User: The target is the flagellar secretion chaperone FliS from Microbacterium: MPVTTLARAQQEYLEQQVSSATPERLVTMLYDRLLVDVERARVAQQNGDWPSAGTYLTHAQAIIAELSGSLDSGWEGSDGLRGLYTYITGRLIVANVGRDVAATEECGTLIAPLREAWHAAAAALTVS

The starting nanobody, numbered sequentially, is: QVQLQESGGGLVQAGGSLRLSCAASGTIFRKIYEGWYRQAPGKERELVASIDSKGNIVYADSVKGRFTISRDNAKNTVYLQMNSLKPEDTAVYYCAVLSLDIGEGPRPDFYWGQGTQVTVSS

Structure prediction before any mutation:
């Protein structure tokens, strides 16, 4: 299974990165993977490959759950961001259960600016 | 603290027009994304229109050609012009803003507005 072998190698790489990464770097890595998953799901859906699309969308949901669970509840902006993660999770479920490529595309258009924001945040911390 | 306040909703006849405004109270530093969402009774909230920091605009298929998103950075306001309204457009409309706050450390903040009712009668 070429996809399975590649997925295993990617998982091992991520495990090494997670153990050594700063919190900001970890978040940017999760967003990078999240956008890849959503794009791969979209392509799989367009090809009628519903099992592969489901795998990517379920993995994207797991990433969102990780991001949501890592939010600091004492931070004013965390409630709004948690609400956005809840919204995205719902759209990912509709995309999968409903075989709805438009819901997948919507997720991508919303995740891309989030990814941009976190990469900008990480870059600001490396400049003193 | 930053709060978003929508205005411009109301009751309108089918075929009519409304213009929604979303104004922020307080300072929002770097706005990365501004959007309009709606939620009809018994339905899930859905994206209507959005504009990102690069000027890329997205519309839901159901509103393309009828709705226009725009912004006025001098007034710190985002607008939704809604033309050719249909009963199916009846919903509570929410504005949303994603910002990057540099002041106390760089992390994104996301804001939802309180919502404004739009009712389109036939």
């Amino acid at each position: 299974m070429p996809v399975t072998t590649l997925a295993r190698a990617q998982q091992e790489y991520l495990e090494q990165q997670v153990s050594s990464a700063t919190p900001e770097r970890l978040v940017t890595m999760l967003y990078d993977r999240l956008l890849v998953d959503v794009e791969r799901a979209r392509v799989a859906q367009q090809n009628g490959d519903w099992p592969s699309a489901g795998t990517y969308l379920t993995h994207a949901q797991a990433i969102i759950a990780e991001l949501s669970g890592s939010l600091d509840s004492g931070w004013e902006g965390s409630d709004g961001l948690r609400g956005l993660y809840t919204y995205i999770t719902g759209r990912l479920i509709v995309a999968n259960v409903g075989r709805d490529v438009a819901a997948t595309e919507e997720c991508g258009t919303l995740i891309a600016p989030l990814r941009e924001a976190w990469h900008a945040a990480a870059a600001a911390l490396t400049v003193s | 603290q930053v709060q978003l306040q929508e205005s411009g909703g109301g009751l309108v006849q089918a075929g009519g027009s409304l213009r929604l405004s979303c104004a922020a109270s307080g300072t929002i530093f770097r706005k990365i994304y501004e959007g309009w969402y709606r939620q009809a009774p018994g339905k899930e909230r859905e994206l209507v229109a959005s504009i990102d920091s690069k000027g890329n605009i997205v519309y839901a298929d159901s509103v393309k050609g009828r709705f226009t998103i725009s912004r006025d950075n001098a007034k710190n306001t985002v607008y939704l012009q809604m033309n050719s309204l249909k009963p199916e457009d009846t919903a509570v409309y929410y504005c949303a803003v994603l910002s990057l706050d540099i002041g106390e450390g760089p992390r994104p903040d996301f804001y939802w507005g309180q919502g404004t009712q739009v009712t389109v009668s036939s």

Advisor: All structures and binding effects discussed here are predicted by computation, not measured in a laboratory.

User: What does Y33L do in the binder's CDR1?

Advisor: It is far superior by the score and becomes the baseline. Tyr33 rests against the target's Leu110 and Pro113, while the smaller leucine touches only Pro113. Binder Asp109 also loses its hydrogen bond to target Trp75. These losses don't explain the gain, though a compact, nonpolar side chain may suit this helix surface.

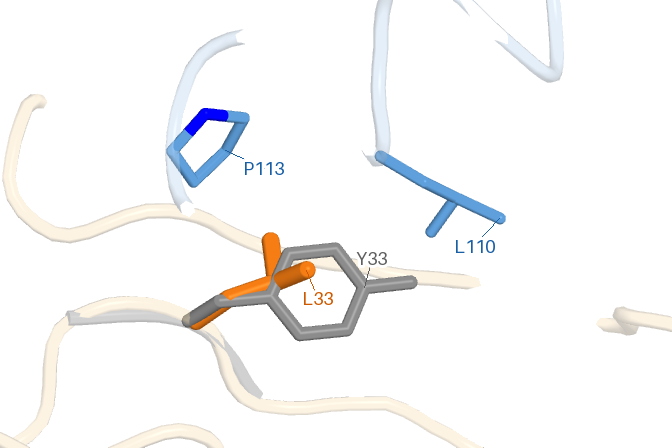
Y33L beside target Leu110 and Pro113, with the old side chain gray, the new one orange and target residues blue. The close-ups each come from a single predicted structure, whose polar contacts are dashed; the text goes by what most predictions agree on, which may be fewer bonds.

User: And V58N, in CDR2?

Advisor: By the score, it is far inferior. Val58 packs against target Thr109, and with asparagine there is no reliable pose. A polar amide may be a poor replacement for that nonpolar contact.

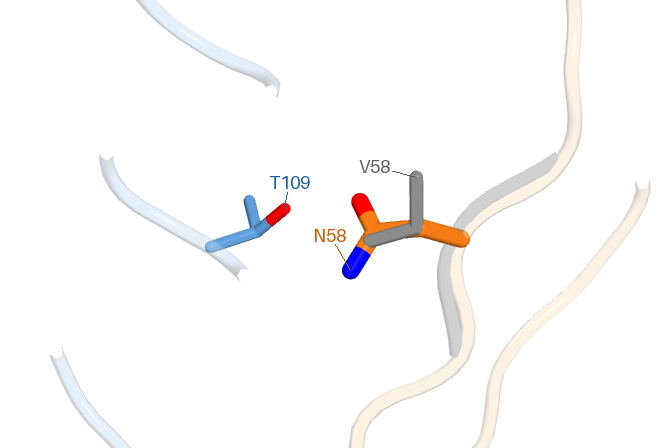
V58N laid onto the baseline pose, near target Thr109.

User: How about I32V, in CDR1?

Advisor: This substitution is far inferior too. Ile32 lies against target Pro113 and Ala117, whereas the valine variant cannot be placed with confidence. Being one carbon shorter, valine may not reach the helix as well.

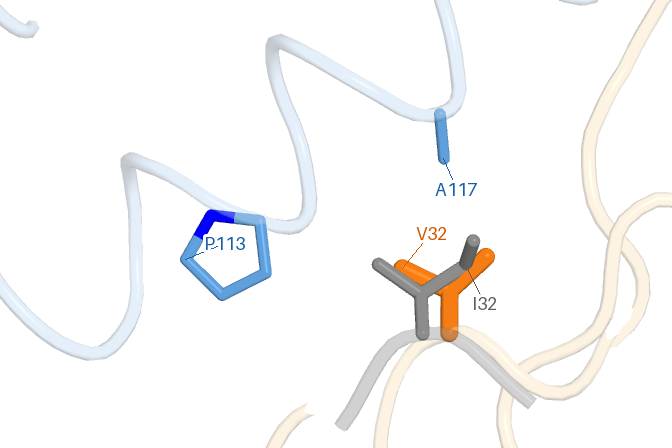
I32V with target Pro113 and Ala117.

User: What if CDR3 takes P108Y, D109S and F110Y together?

Advisor: The combination is far inferior by the score, and its pose is uncertain. In the baseline, Pro108 meets target Ala117 and Trp118, Asp109 meets Trp75 and Gly77, and Phe110 covers Gly80, Leu81 and Leu84. Extra bulk and hydroxyl groups could disturb this largely nonpolar patch, but no single substitution can be blamed.

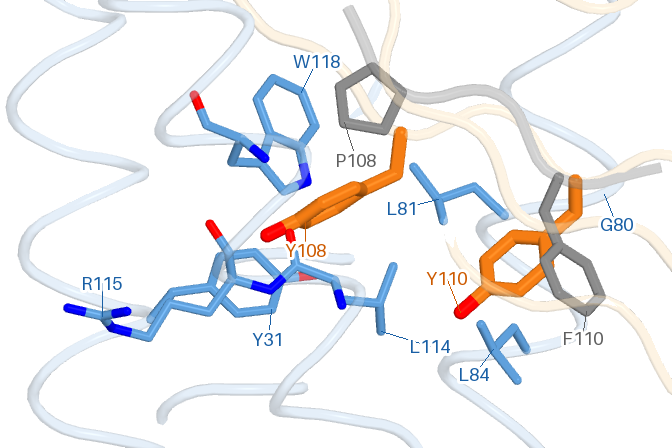
P108Y and F110Y laid onto the baseline pose, with target residues including Leu81, Leu84 and Trp118.

User: What happens with S53K, in CDR2?

Advisor: It is superior by the score and carries forward. Neither the baseline's serine nor the lysine holds a steady contact with the target, so the benefit may be indirect. The pose shifts: binder Ile32 gains target Leu114, and Asp52 gains Pro113, while Leu33 leaves Pro113. At target Tyr87, binder Tyr37 loses contact and Leu47 trades a backbone hydrogen bond for packing.

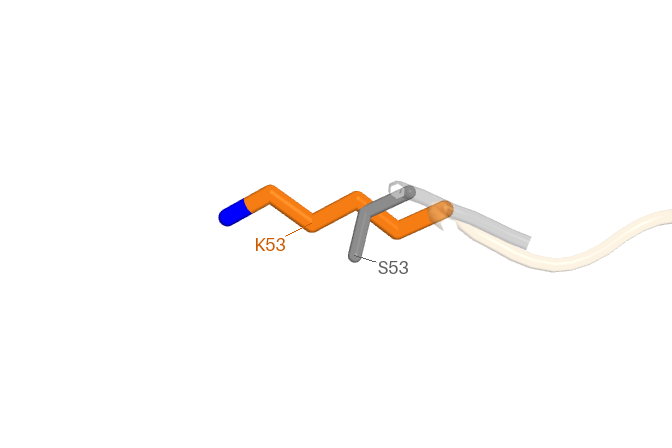
S53K, with no target residue close enough to be drawn.

User: How does V58N fare on this baseline?

Advisor: Again it is far inferior, with no dependable pose. Val58 now touches both Thr109 and Leu110 on the target, which supports the idea that it serves as a hydrophobic contact.

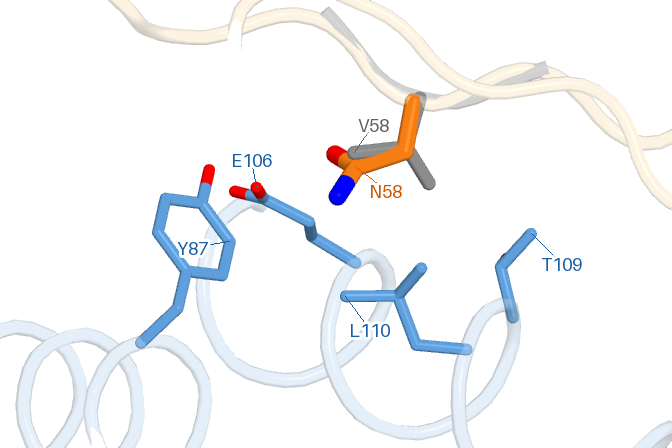
V58N laid onto the baseline pose, near target Tyr87, Glu106, Thr109 and Leu110.

User: What about P108I, in CDR3?

Advisor: The score rates it far inferior. Pro108 nestles among target Trp75, Leu81 and Trp118, but the isoleucine variant finds no convincing placement. Both residues are nonpolar, so proline's compact ring or its restraint on the loop probably matters.

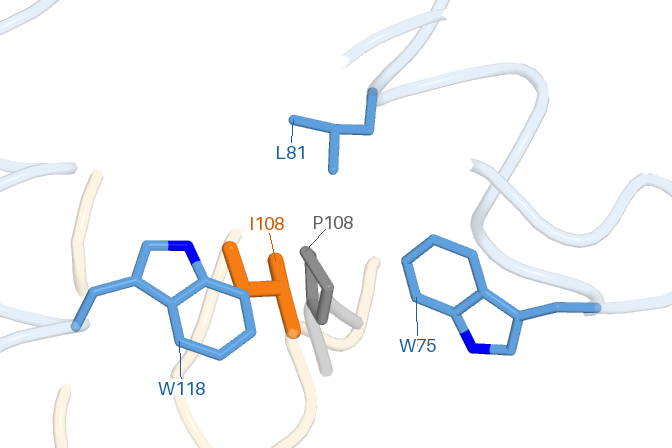
P108I among target Trp75, Leu81 and Trp118.

User: And G105R, in the same loop?

Advisor: It comes out far inferior. Gly105 only grazes target Glu24 and Leu125, while arginine forms a salt bridge with Glu24. Binder Leu100 moves off target Ala117 and Trp118 onto Ala120, and Ile32 loses Leu114, although Leu47 gains Leu110 and Pro106 gains Ala124. The new charge pair may not make up for the rearranged packing.

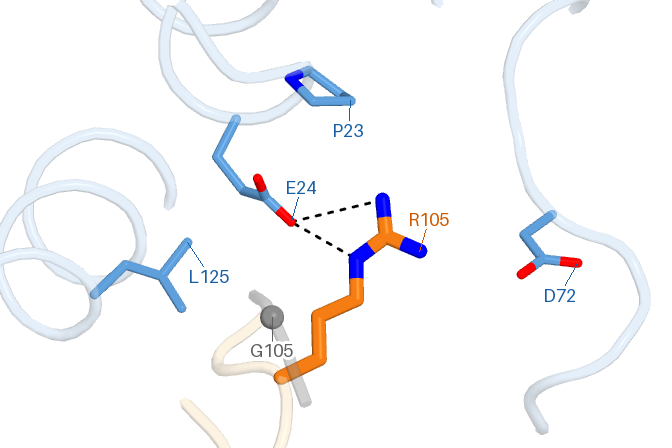
G105R with target Pro23, Glu24, Asp72 and Leu125.

User: What does D109G do there?

Advisor: The variant is far inferior by the score and has no trustworthy pose. Asp109 merely brushes target Trp75, so the contacts offer little explanation.

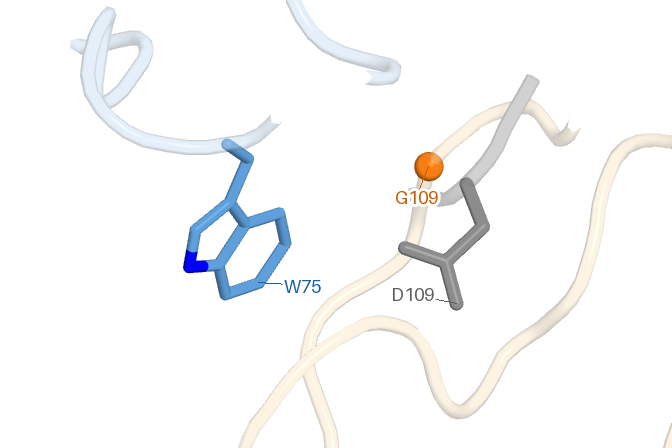
D109G beside target Trp75.

User: How does D52R go, in CDR2?

Advisor: It proves far inferior. Asp52 sits against target Pro113, and with arginine the binding pose becomes uncertain. The longer side chain may lack room beside the helix.

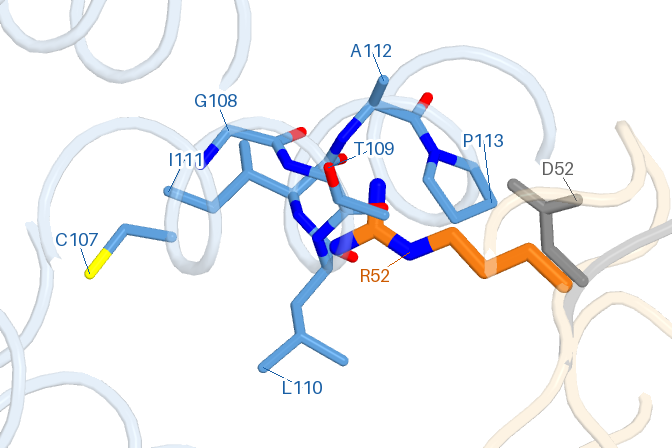
D52R laid onto the baseline pose, along the target stretch from Cys107 to Pro113.

User: What about N56I in CDR2 with P106Y and R107K in CDR3?

Advisor: Together they are far inferior by the score and yield no reliable pose. Asn56 hardly touches target Thr109, but Pro106 fits against Glu24, Trp118, Ala121 and Leu125, and Arg107 lies on Trp75. Disturbing the CDR3 contacts is a plausible cause, though the effects can't be separated.

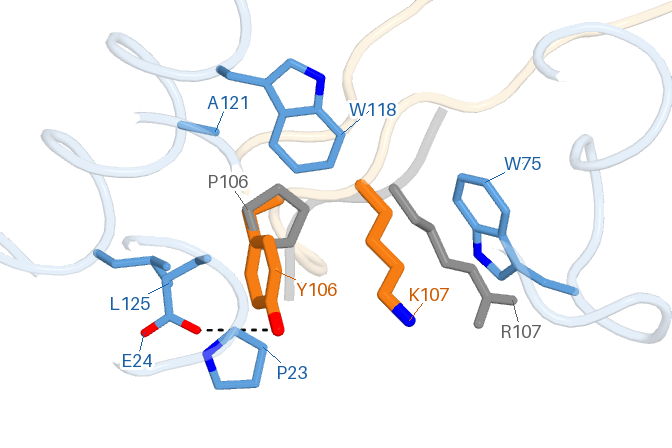
P106Y and R107K with target residues including Glu24, Trp75, Trp118 and Leu125.

User: And V58Q, in CDR2?

Advisor: Glutamine is far inferior, and the complex is not confidently placed. Like asparagine, it replaces the valine touching target Thr109 and Leu110 with an amide, suggesting that polarity suits this spot poorly at either length.

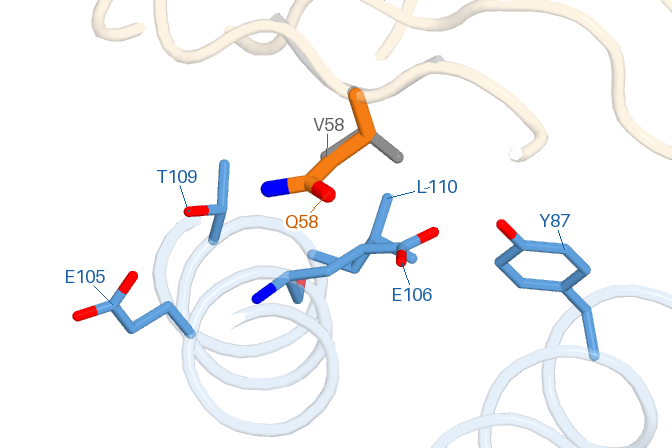
V58Q laid onto the baseline pose, near target residues including Glu106, Thr109 and Leu110.

User: What comes of S50K, also in CDR2?

Advisor: The result is far inferior by the score, without a clear pose. Ser50 makes only glancing contact with target Leu110, and a long, charged lysine may be hard to accommodate by that nonpolar surface.

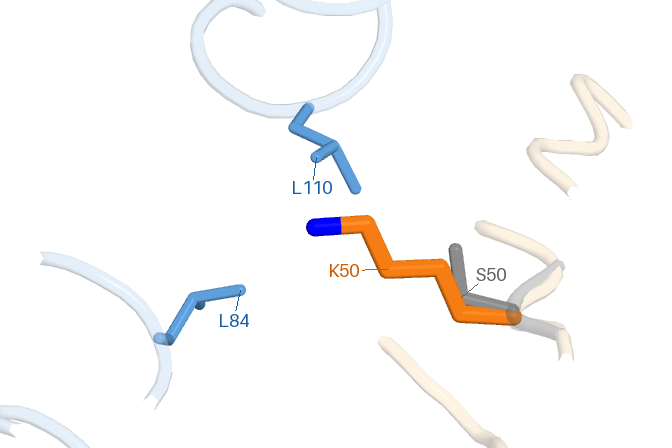
S50K laid onto the baseline pose, near target Leu84 and Leu110.

User: How about R107V, in CDR3?

Advisor: That is far inferior as well, leaving the pose in doubt. Arg107 packs against target Trp75. Arginine's long chain and flat, charged tip can lie along an aromatic ring, which short, branched valine probably cannot match.

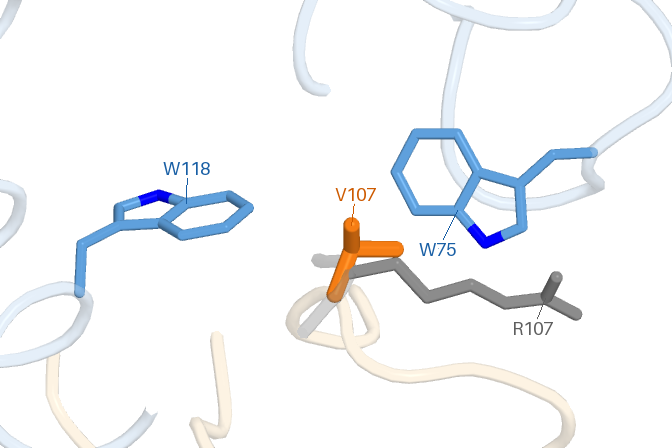
R107V laid onto the baseline pose, near target Trp75 and Trp118.

User: And L98I, near the start of CDR3?

Advisor: It scores as far inferior, with no convincing pose. Leu98 only lightly touches target Leu81, Leu84 and Leu114, so the contacts say little. Branching closer to the backbone might alter how the loop sits.

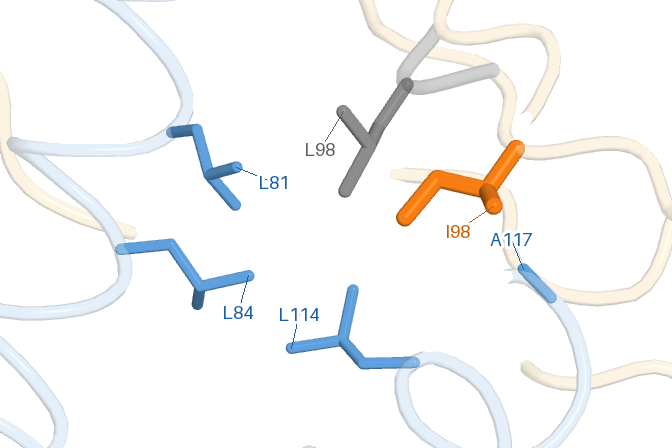
L98I with target Leu81, Leu84, Leu114 and Ala117.

User: What if I32Y in CDR1 comes with G105R and D109G in CDR3?

Advisor: This set is far superior by the score and becomes the baseline. Ile32 touches target Pro113, Leu114 and Ala117, whereas Tyr32 lies further along the helix, on Glu116 and Ala117. Arg105 turns glycine's faint contact into a salt bridge with target Glu24. Gly109 skims target Glu76 and Gly77, where the aspartate skimmed Trp75.

The pose shifts too. Binder Val2 gains a backbone hydrogen bond to target Glu76, Leu33 regains Pro113 and Tyr37 regains Tyr87. Packing is lost between binder Leu47 and Tyr87, Asp52 and Pro113, and Val58 and Leu110. G105R and D109G are each far inferior alone, so their effects appear to depend on context. I32Y is never tested alone and can't take sole credit.

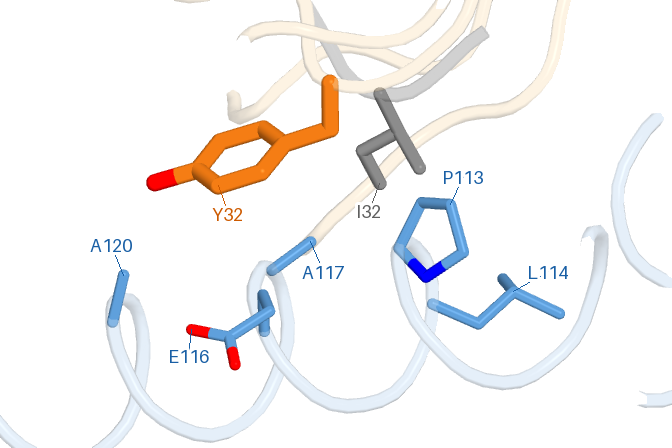
I32Y with target Pro113, Leu114, Glu116, Ala117 and Ala120.

User: What does D52L do, in CDR2?

Advisor: By the score it is far inferior. Leucine packs against target Pro113, which Asp52 now scarcely reaches, but binder Trp112 loses its hydrogen bond to the backbone of target Gly80. As with arginine, a larger residue here may unsettle the wider fit.

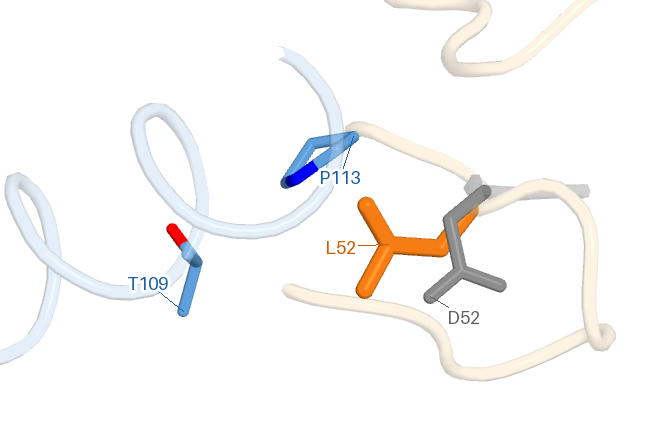
D52L near target Thr109 and Pro113.

User: Which design is best overall?

Advisor: The one carrying I32Y, Y33L, S53K, G105R and D109G is far superior to the start by the score and has a confidently predicted interface: QVQLQESGGGLVQAGGSLRLSCAASGTIFRKYLEGWYRQAPGKERELVASIDKKGNIVYADSVKGRFTISRDNAKNTVYLQMNSLKPEDTAVYYCAVLSLDIGERPRPGFYWGQGTQVTVSS

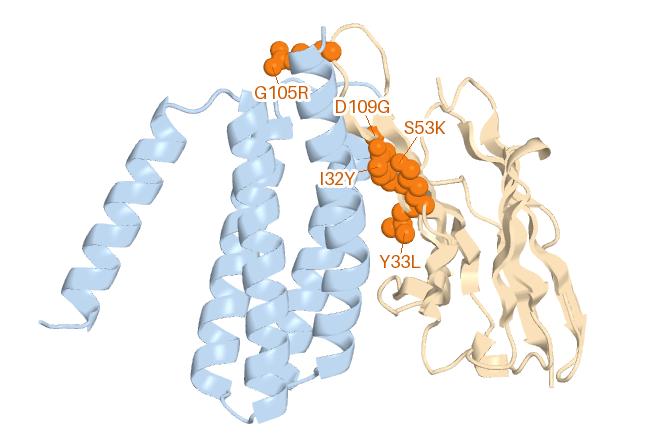
The final complex, with the target pale blue, the binder pale orange and side chains that differ from the start as orange spheres.

User: What does this target want from a binder?

Advisor: The predictions favor mostly nonpolar packing along the target helix from Thr109 to Leu125. The binder supplies valine at 58 for Thr109, leucines at 33 and 98 around Pro113 and Leu114, Leu100 for Ala120 and Ala121, and Pro106 for Ala124 and Leu125. Compact Pro108 and long Arg107 meet target Trp75 and Trp118, aromatic Phe110 covers Leu81 and Leu84, and framework Tyr37 and Leu47 hold Tyr87.

Hydrogen bonds from binder Val2, Pro108, Phe110, Tyr111 and Trp112 secure the target's Trp75 to Gly80 stretch, although binder Asp101 sits near the like-charged Glu76. Lysine is favored at binder position 53, apparently indirectly. Tyr32, Arg105 and Gly109 are supported only as a set.

The predictions disfavor amides at 58, lysine at 50, larger residues at 52, valine at 32 or 107, and isoleucine at 98 or 108. They also caution against adding a salt bridge or a local contact at the expense of the surrounding fit.